The target is sulfate adenylyltransferase subunit 1 from Burkholderiales, possibly a single domain of it.

Target sequence: MRLAGEVVDVVEAGQSAGVVLDRQLDVSRGDWISTPSTIHETQRFSATLAWLDTEPAVVGRKYWVRHGNRWVQARITAIESRLDIHTLEAIDANQLAVNEIGHVIVETQQALPVESYQSNRVGGSLIIVDPATNRTSGALLVKGAA

The site is a stretch of strands and loops where nonpolar residues such as Leu52, Ile85, Ile101 and Ile127 lie among polar ones such as Asn99, Arg121 and Thr136. A 65-residue minibinder lays two helices across it.

Starting binder: QSFLIILLEKLFDLLRKFMKLFDDFIDDDDDDDDDDDFETEREIEERFQKALDSFYIFLQAIERA

This is the structural model for those sequences.
């Protein structure tokens, strides 16, 4: 749960005093102990997925993702919603077919220093590739911590 | 809402065009690792990023509606 941006939300007021200060990591606000940068490596993040492949994107299937120059195996662990282009509403979906857009949770096999697309266009974008064909199957625009 | 559907189709076509350029760059120009294709590589990445920006702006506009 230590993810980019704010630590976990919920507030535990008196505790923080402690010392720790942040269990984590290098969160972007203070860097000497926690990270001051918004770059924080993680293996799980939420993103908008624009899907371009005629083979649908499905939960649990393994893909490659490229972030910067790193290639890492990943899977979509949840499709939180899909955009219904006729009503512009988010609706449930079990897969994303060609030319569909969805909000997904992605888990990667190695941690990546992703950021939200809004904060860093390059650090918040990934391509996703089908390992069976080595074809680029879609693009991910990171929304933030999952 | 046919206008939004047409716009979305154009955005997907644009993104697909630049992803195909990206795929071709990875496959076709790898043999010249020392030559200076870096400007072409940089142009392809920049155009891909612009396509993603267009998608992002579209998505933000829809979410505000």
């Amino acid at each position: 749960m230590r993810l980019a941006g704010e630590v976990v939300d919920v507030v535990e007021a008196g505790q923080s005093a402690g010392v720790v200060l942040d269990r984590q990591l290098d969160v972007s606000r203070g860097d000497w102990i926690s990270t001051p940068s918004t770059i924080h490596e993680t293996q799980r993040f939420s993103a908008t997925l624009a899907w371009l492949d005629t083979e649908p994107a499905v939960v649990g299937r393994k893909y490659w993702v490229r972030h910067g120059n790193r290639w890492v195996q990943a899977r979509i662990t949840a499709i939180e919603s899909r955009l219904d282009i006729h009503t512009l509403e988010a609706i449930d979906a079990n897969q994303l077919a060609v030319n569909e857009i969805g909000h997904v949770i992605v888990e990667t096999q190695q941690a990546l220093p992703v950021e939200s697309y809004q904060s860093n266009r390059v650090g918040g974008s990934l391509i996703i590739v089908d390992p069976a064909t080595n074809r680029t199957s879609g693009a991910l625009l990171v929304k933030g911590a999952a | 809402q046919s206008f939004l559907i047409i716009l979305l189709e154009k955005l997907f076509d644009l993104l697909r065009k630049f992803m195909k350029l990206f795929d071709d760059f990875i496959d076709d120009d790898d043999d010249d690792d020392d030559d200076d294709d870096f400007e072409t590589e940089r142009e392809i990445e920049e155009r891909f990023q612009k396509a993603l920006d267009s998608f992002y702006i579209f998505l933000q506009a829809i979410e505000r509606a």

Every structure and binding effect described here is computed, and none has been measured. Each round edits the current lead, the best design so far, and is judged against it.

## Round 1: position 15

I'd call p.Leu15Asn a predicted loser for binding. Leu15, in the binder's first helix, rests against the target's Leu52, whereas asparagine finds no lasting partner. The binder shifts, and its Phe12 loses the target's Ala50, Leu52 and Ile101. A polar amide probably makes a poor neighbor for this greasy patch. The starting design stays.

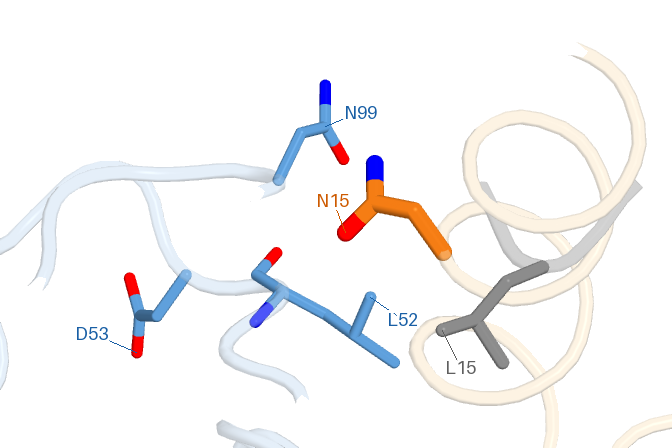
The p.Leu15Asn edit near target Leu52 and Asn99, with the old side chain gray, the new one orange and target residues blue. These views use one predicted model apiece and draw its polar contacts as dashes; a bond that most other predictions lack is treated as absent in the text.

## Round 2: position 22

The modeled complex suggests that p.Phe22Tyr leaves binding about the same. Further along the first helix, Phe22 lies against the target's Arg66 and Ile127, while tyrosine only grazes Arg66. That packing seems to contribute little, and the edit is not kept.

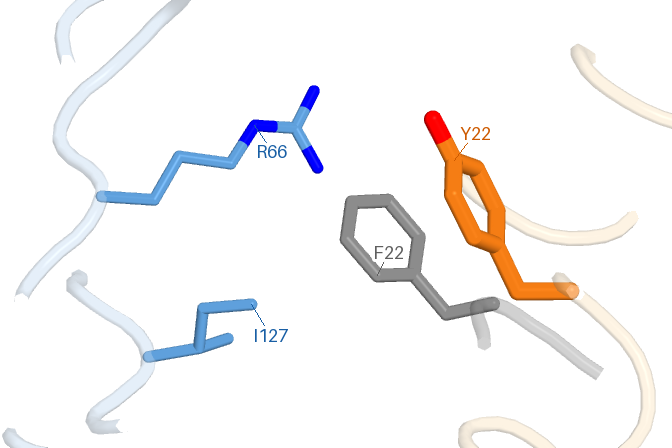
The p.Phe22Tyr edit beside target Arg66 and Ile127.

## Round 3: position 63

For p.Glu63Asp, the predicted binding outlook is likely neutral. Glu63, late in the second helix, only brushes the target's His103 and Lys143. The shorter aspartate keeps the charge but loses that touch, apparently at little cost. The current lead stands.

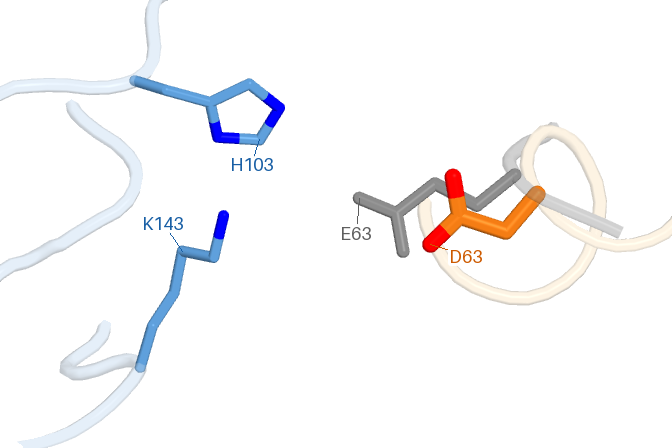
The p.Glu63Asp edit near target His103 and Lys143.

## Round 4: positions 4, 15 and 59

The mutant p.Leu4His/p.Leu15Glu/p.Leu59Met is classed as reducing predicted affinity, and it cannot be placed reliably on the target. The original leucines respectively skim the target's Leu88, meet its Leu52, and cover its Thr48 and Ile101. A charge at position 15 is a plausible culprit given round 1, but the three edits cannot be separated. All are dropped.

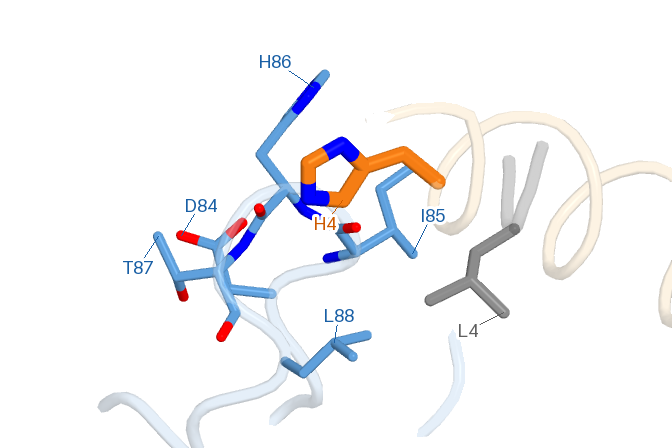
The p.Leu4His edit, overlaid on the earlier pose, near target Ile85, His86 and Leu88.

## Round 5: position 26

I'd call p.Ile26Arg a winner for predicted binding. Near the end of the first helix, isoleucine hardly reaches the target's Arg66 and Trp71. Arginine lies against Trp71 and hydrogen-bonds to the target's Thr136 and the backbone of its Asn134. A long stem with a hydrogen-bonding tip seems well matched to an aromatic ring beside a polar loop, even though the binder's Phe22 loses its contacts. This becomes the current lead.

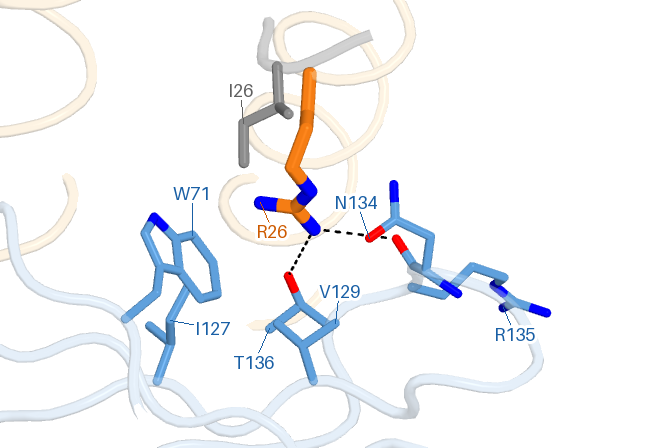
The p.Ile26Arg edit among target Trp71, Asn134 and Thr136.

## Round 6: positions 12, 14 and 49

Modeling suggests that p.Phe12Asp/p.Leu14Met/p.Gln49Glu greatly loosens binding, leaving no trustworthy pose. In the current lead, Phe12 covers the target's Ala50, Leu52, Asn99 and Ile101, and Leu14 has no regular partner. Gln49 hydrogen-bonds to the target's Tyr117 and Arg121 backbone. Burying aspartate is generally costly, and glutamate cannot donate hydrogen bonds as glutamine does, so either could be responsible. None is kept.

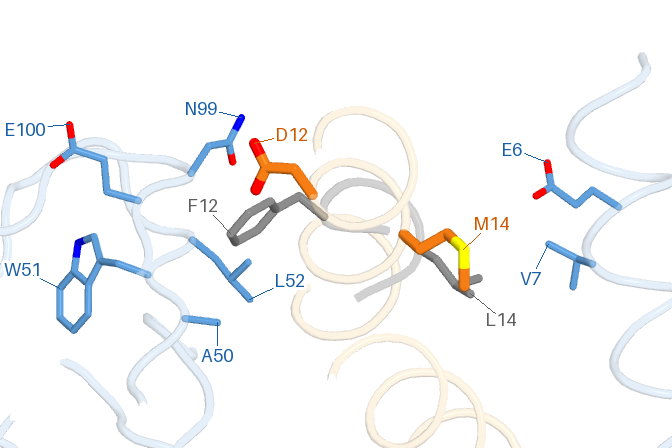
The p.Phe12Asp and p.Leu14Met edits, overlaid on the earlier pose, near target Ala50, Leu52 and Asn99.

## Round 7: positions 10, 14 and 15

For p.Lys10Arg/p.Leu14Ile/p.Leu15Tyr, the computed binding outlook is strongly negative. Positions 10 and 14 stay clear of the target before and after. Tyr15 retains the target's Leu52 and adds packing and a backbone hydrogen bond with its Ala139. The contacts do not explain the loss, a reminder that touching more need not mean fitting better. The variant is set aside.

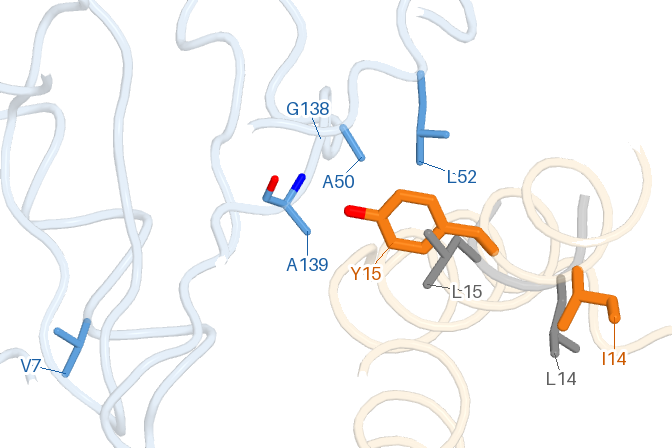
The p.Leu15Tyr and p.Leu14Ile edits near target Leu52, Gly138 and Ala139.

## Round 8: positions 12 and 19

The mutant p.Phe12Gln/p.Met19Arg falls in the affinity-reducing class, by prediction. Glutamine holds none of Phe12's partners. Met19 spans the target's Leu52, Ile127, Thr136 and Ala139, but arginine keeps only Leu52, and the binder moves. Both edits put polar groups on a largely nonpolar face, which probably explains the result, though their shares are unknown. Neither is retained.

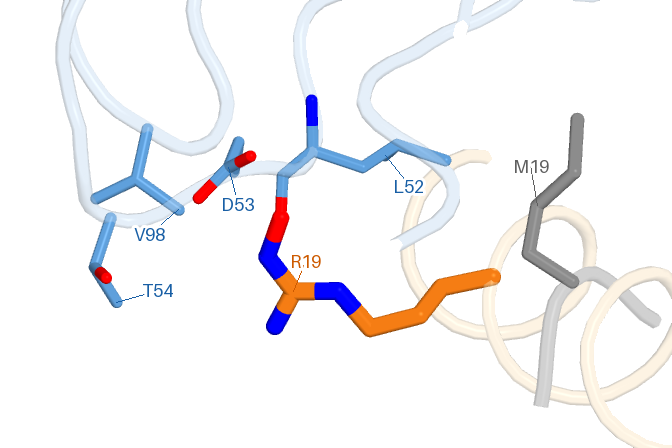
The p.Met19Arg edit near target Leu52, Asp53 and Val98.

## Round 9: positions 14 and 15

I'd call p.Leu14Ile/p.Leu15Asn a heavy loser for predicted binding. Asn15 again lets go of the target's Leu52, which Ile14 now meets in a shifted pose. The binder's Leu8 also loses the target's Ile85 and Ile101. The echo of round 1 suggests that Leu15 helps seat the first helix. The current lead is unchanged.

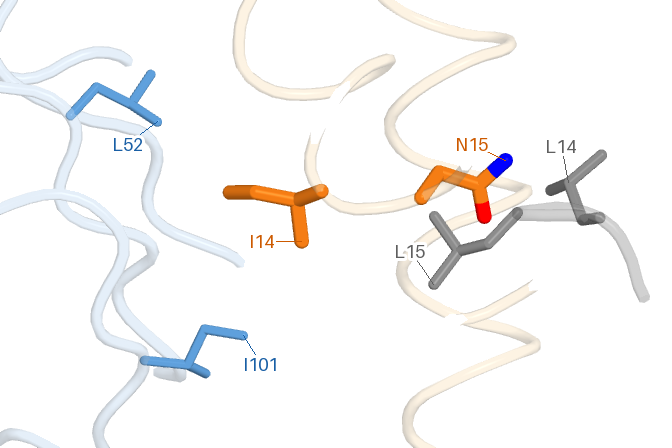
The p.Leu14Ile and p.Leu15Asn edits near target Leu52 and Ile101.

## Round 10: positions 5 and 16

The modeled complex suggests that p.Ile5Gln/p.Arg16Glu weakens binding. Gln5 preserves isoleucine's contact with the target's Ile85 and adds a hydrogen bond to its His86. Arg16 hydrogen-bonds to the target's Asn99 and Leu52 backbone, while glutamate loses both bonds and merely grazes Leu52. Removing that donor is the likelier cause, although it is not tested alone. The pair is discarded.

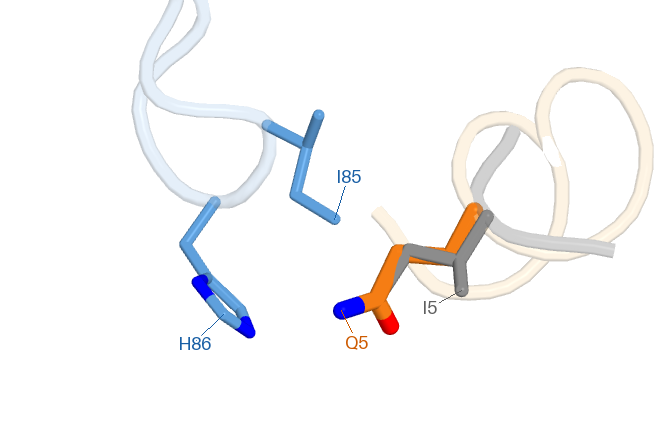
The p.Ile5Gln edit beside target Ile85 and His86.

## Round 11: position 4

For p.Leu4Met, the modeled outlook is little change in binding. Leu4, near the start of the first helix, now leans on the target's Leu88, and the more flexible methionine makes no consistent contact. This peripheral touch appears dispensable. Leucine stays.

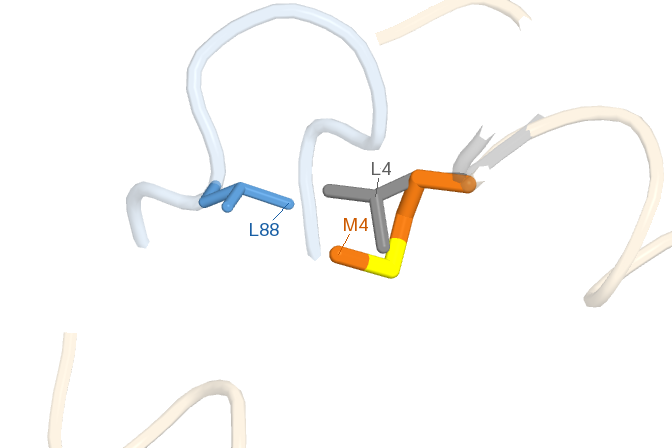
The p.Leu4Met edit near target Leu88.

## Round 12: positions 52, 56 and 63

The mutant p.Leu52Pro/p.Tyr56Thr/p.Glu63Asp is classed as sharply reducing predicted affinity, with no dependable pose. The binder's own Leu52 and Tyr56 both sit against the target's Tyr117 and Leu141, and Tyr56 also reaches its Gln118. Proline tends to break helices, and threonine offers much less surface than tyrosine. Since Asp63 alone was neutral in round 3, suspicion falls on the other two. Nothing carries forward.

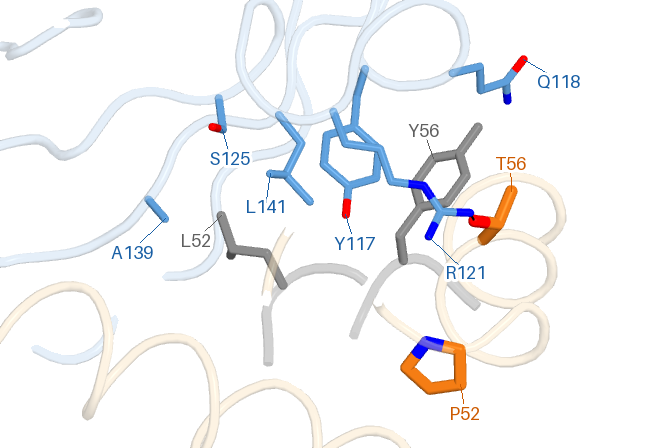
The p.Tyr56Thr and p.Leu52Pro edits near target Tyr117, Gln118 and Leu141.

## Round 13: positions 16 and 30

I'd call p.Arg16Lys/p.Asp30Arg a predicted winner for binding. Lys16 keeps the hydrogen bond to the target's Asn99 and trades arginine's bond to the Leu52 backbone for packing against that residue. Position 30, in the binder's acidic loop, has no stable target contact either way. The binder's Arg26 also picks up the target's Val129. Local fit or altered charge might help, but neither edit can claim the credit. Both enter the current lead.

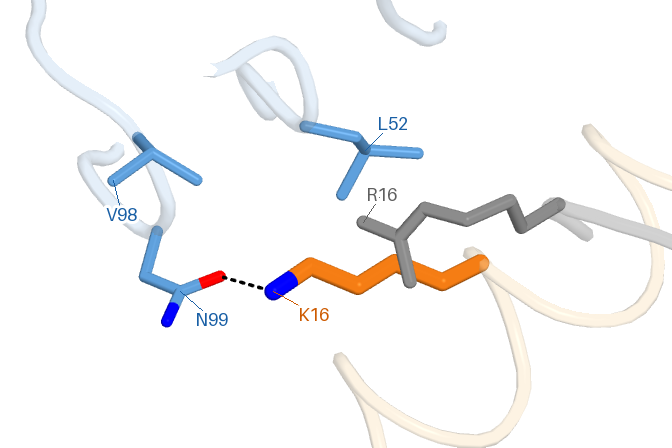
The p.Arg16Lys edit beside target Leu52, Val98 and Asn99.

## Round 14: positions 1, 27 and 62

Modeling suggests that p.Gln1Asn/p.Asp27Ala/p.Ile62Val tightens binding. Asn1 gives up faint contacts with the target's Ile85, His86 and Leu88, and Ala27 loses a hydrogen bond to its Asn134. In a shifted pose, Val62 meets the target's Leu83 as well as Leu88, where isoleucine met only Leu88. The smaller side chain may settle better there, and alanine favors helices, but these effects are not isolated. All three are kept.

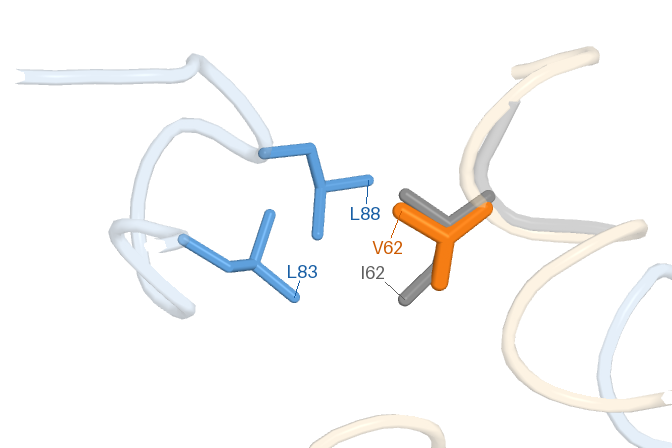
The p.Ile62Val edit beside target Leu83 and Leu88.

## Round 15: positions 12, 26 and 65

For p.Phe12Leu/p.Arg26Leu/p.Ala65Thr, the predicted binding outlook is likely negative. Leu12 keeps the target's Asn99 and Ile101 but loses its Leu52. Leu26 cannot make arginine's hydrogen bonds to the target's Asn134 and Thr136, and only skims its Trp71. Terminal Thr65 loses a faint touch on the target's Leu88, and the pose moves. Round 5 points to losing Arg26 as one cause, though the smaller residue at 12 may contribute. The current lead holds.

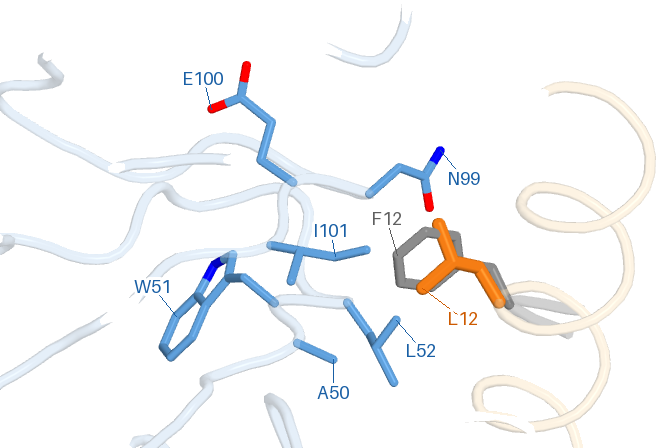
The p.Phe12Leu edit among target Leu52, Asn99 and Ile101.

## Round 16: positions 5, 45 and 57

The mutant p.Ile5Arg/p.Glu45Asp/p.Ile57Glu is classed as roughly neutral for predicted affinity. Arg5 still rests on the target's Ile85, and Asp45 preserves glutamate's salt bridge to its Arg66. Glu57 brushes the target's Arg121, where isoleucine had no partner. The existing interactions survive, which probably explains the tie. These edits are not adopted.

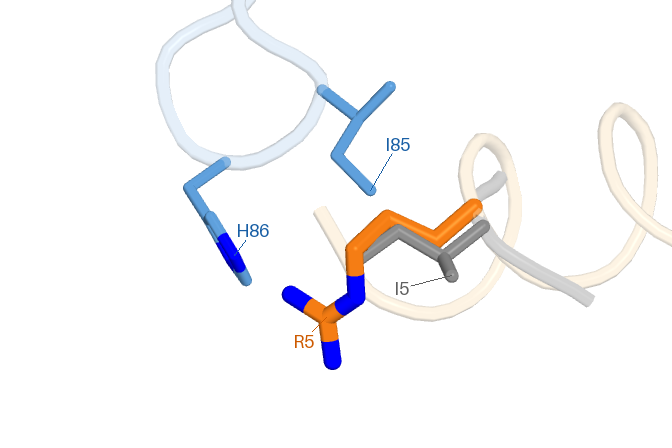
The p.Ile5Arg edit beside target Ile85 and His86.

## What the predictions favor

The best design is the one from round 14, carrying p.Gln1Asn/p.Arg16Lys/p.Ile26Arg/p.Asp27Ala/p.Asp30Arg/p.Ile62Val. It is predicted to bind far better than the start, with a confidently modeled interface.

Final binder: NSFLIILLEKLFDLLKKFMKLFDDFRADDRDDDDDDDFETEREIEERFQKALDSFYIFLQAVERA

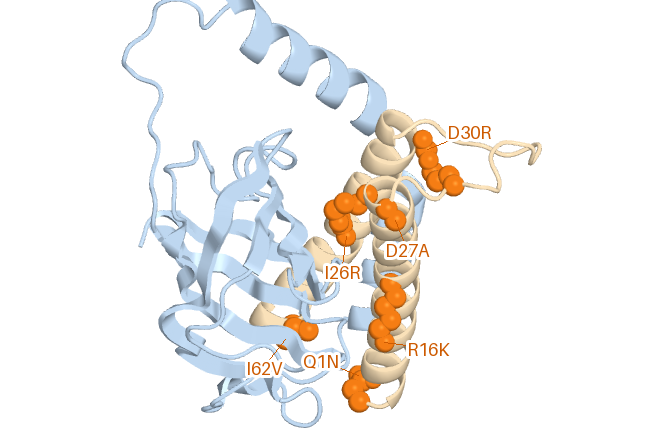
The final complex, with the target pale blue, the binder pale orange and side chains that differ from the start as orange spheres.

On the binder's first helix, the predictions favor a nonpolar stripe of Leu8, Phe12, Leu15 and Met19 over the target's Ile85, Ile101 and Leu52. Hydrogen-bonding residues border it: lysine or arginine at 16 for the target's Asn99, Asp23 for its Thr136, and Arg26 for its Asn134 and Thr136 beside Trp71. Arg26 is the only improvement shown by a single edit.

On the second helix, the favored design sets the binder's Leu52, Phe55, Tyr56 and Leu59 against the target's Tyr117, Leu141 and Ile101, with a small nonpolar residue at 62 against its Leu83 and Leu88. The binder's Gln49 and Asp53 engage the target's Tyr117 and Arg121, and an acid at 45 pairs with its Arg66. Several of these are never varied, so their roles rest on modeled contacts alone.

Binder positions 4, 5, 22, 57 and 63 appear tolerant of at least some changes. The predictions argue against polar or charged residues at 12, 15 and 19, an acid at 16, a short nonpolar residue at 26, and proline or a smaller side chain at 52 and 56, though most of that evidence comes from combined edits.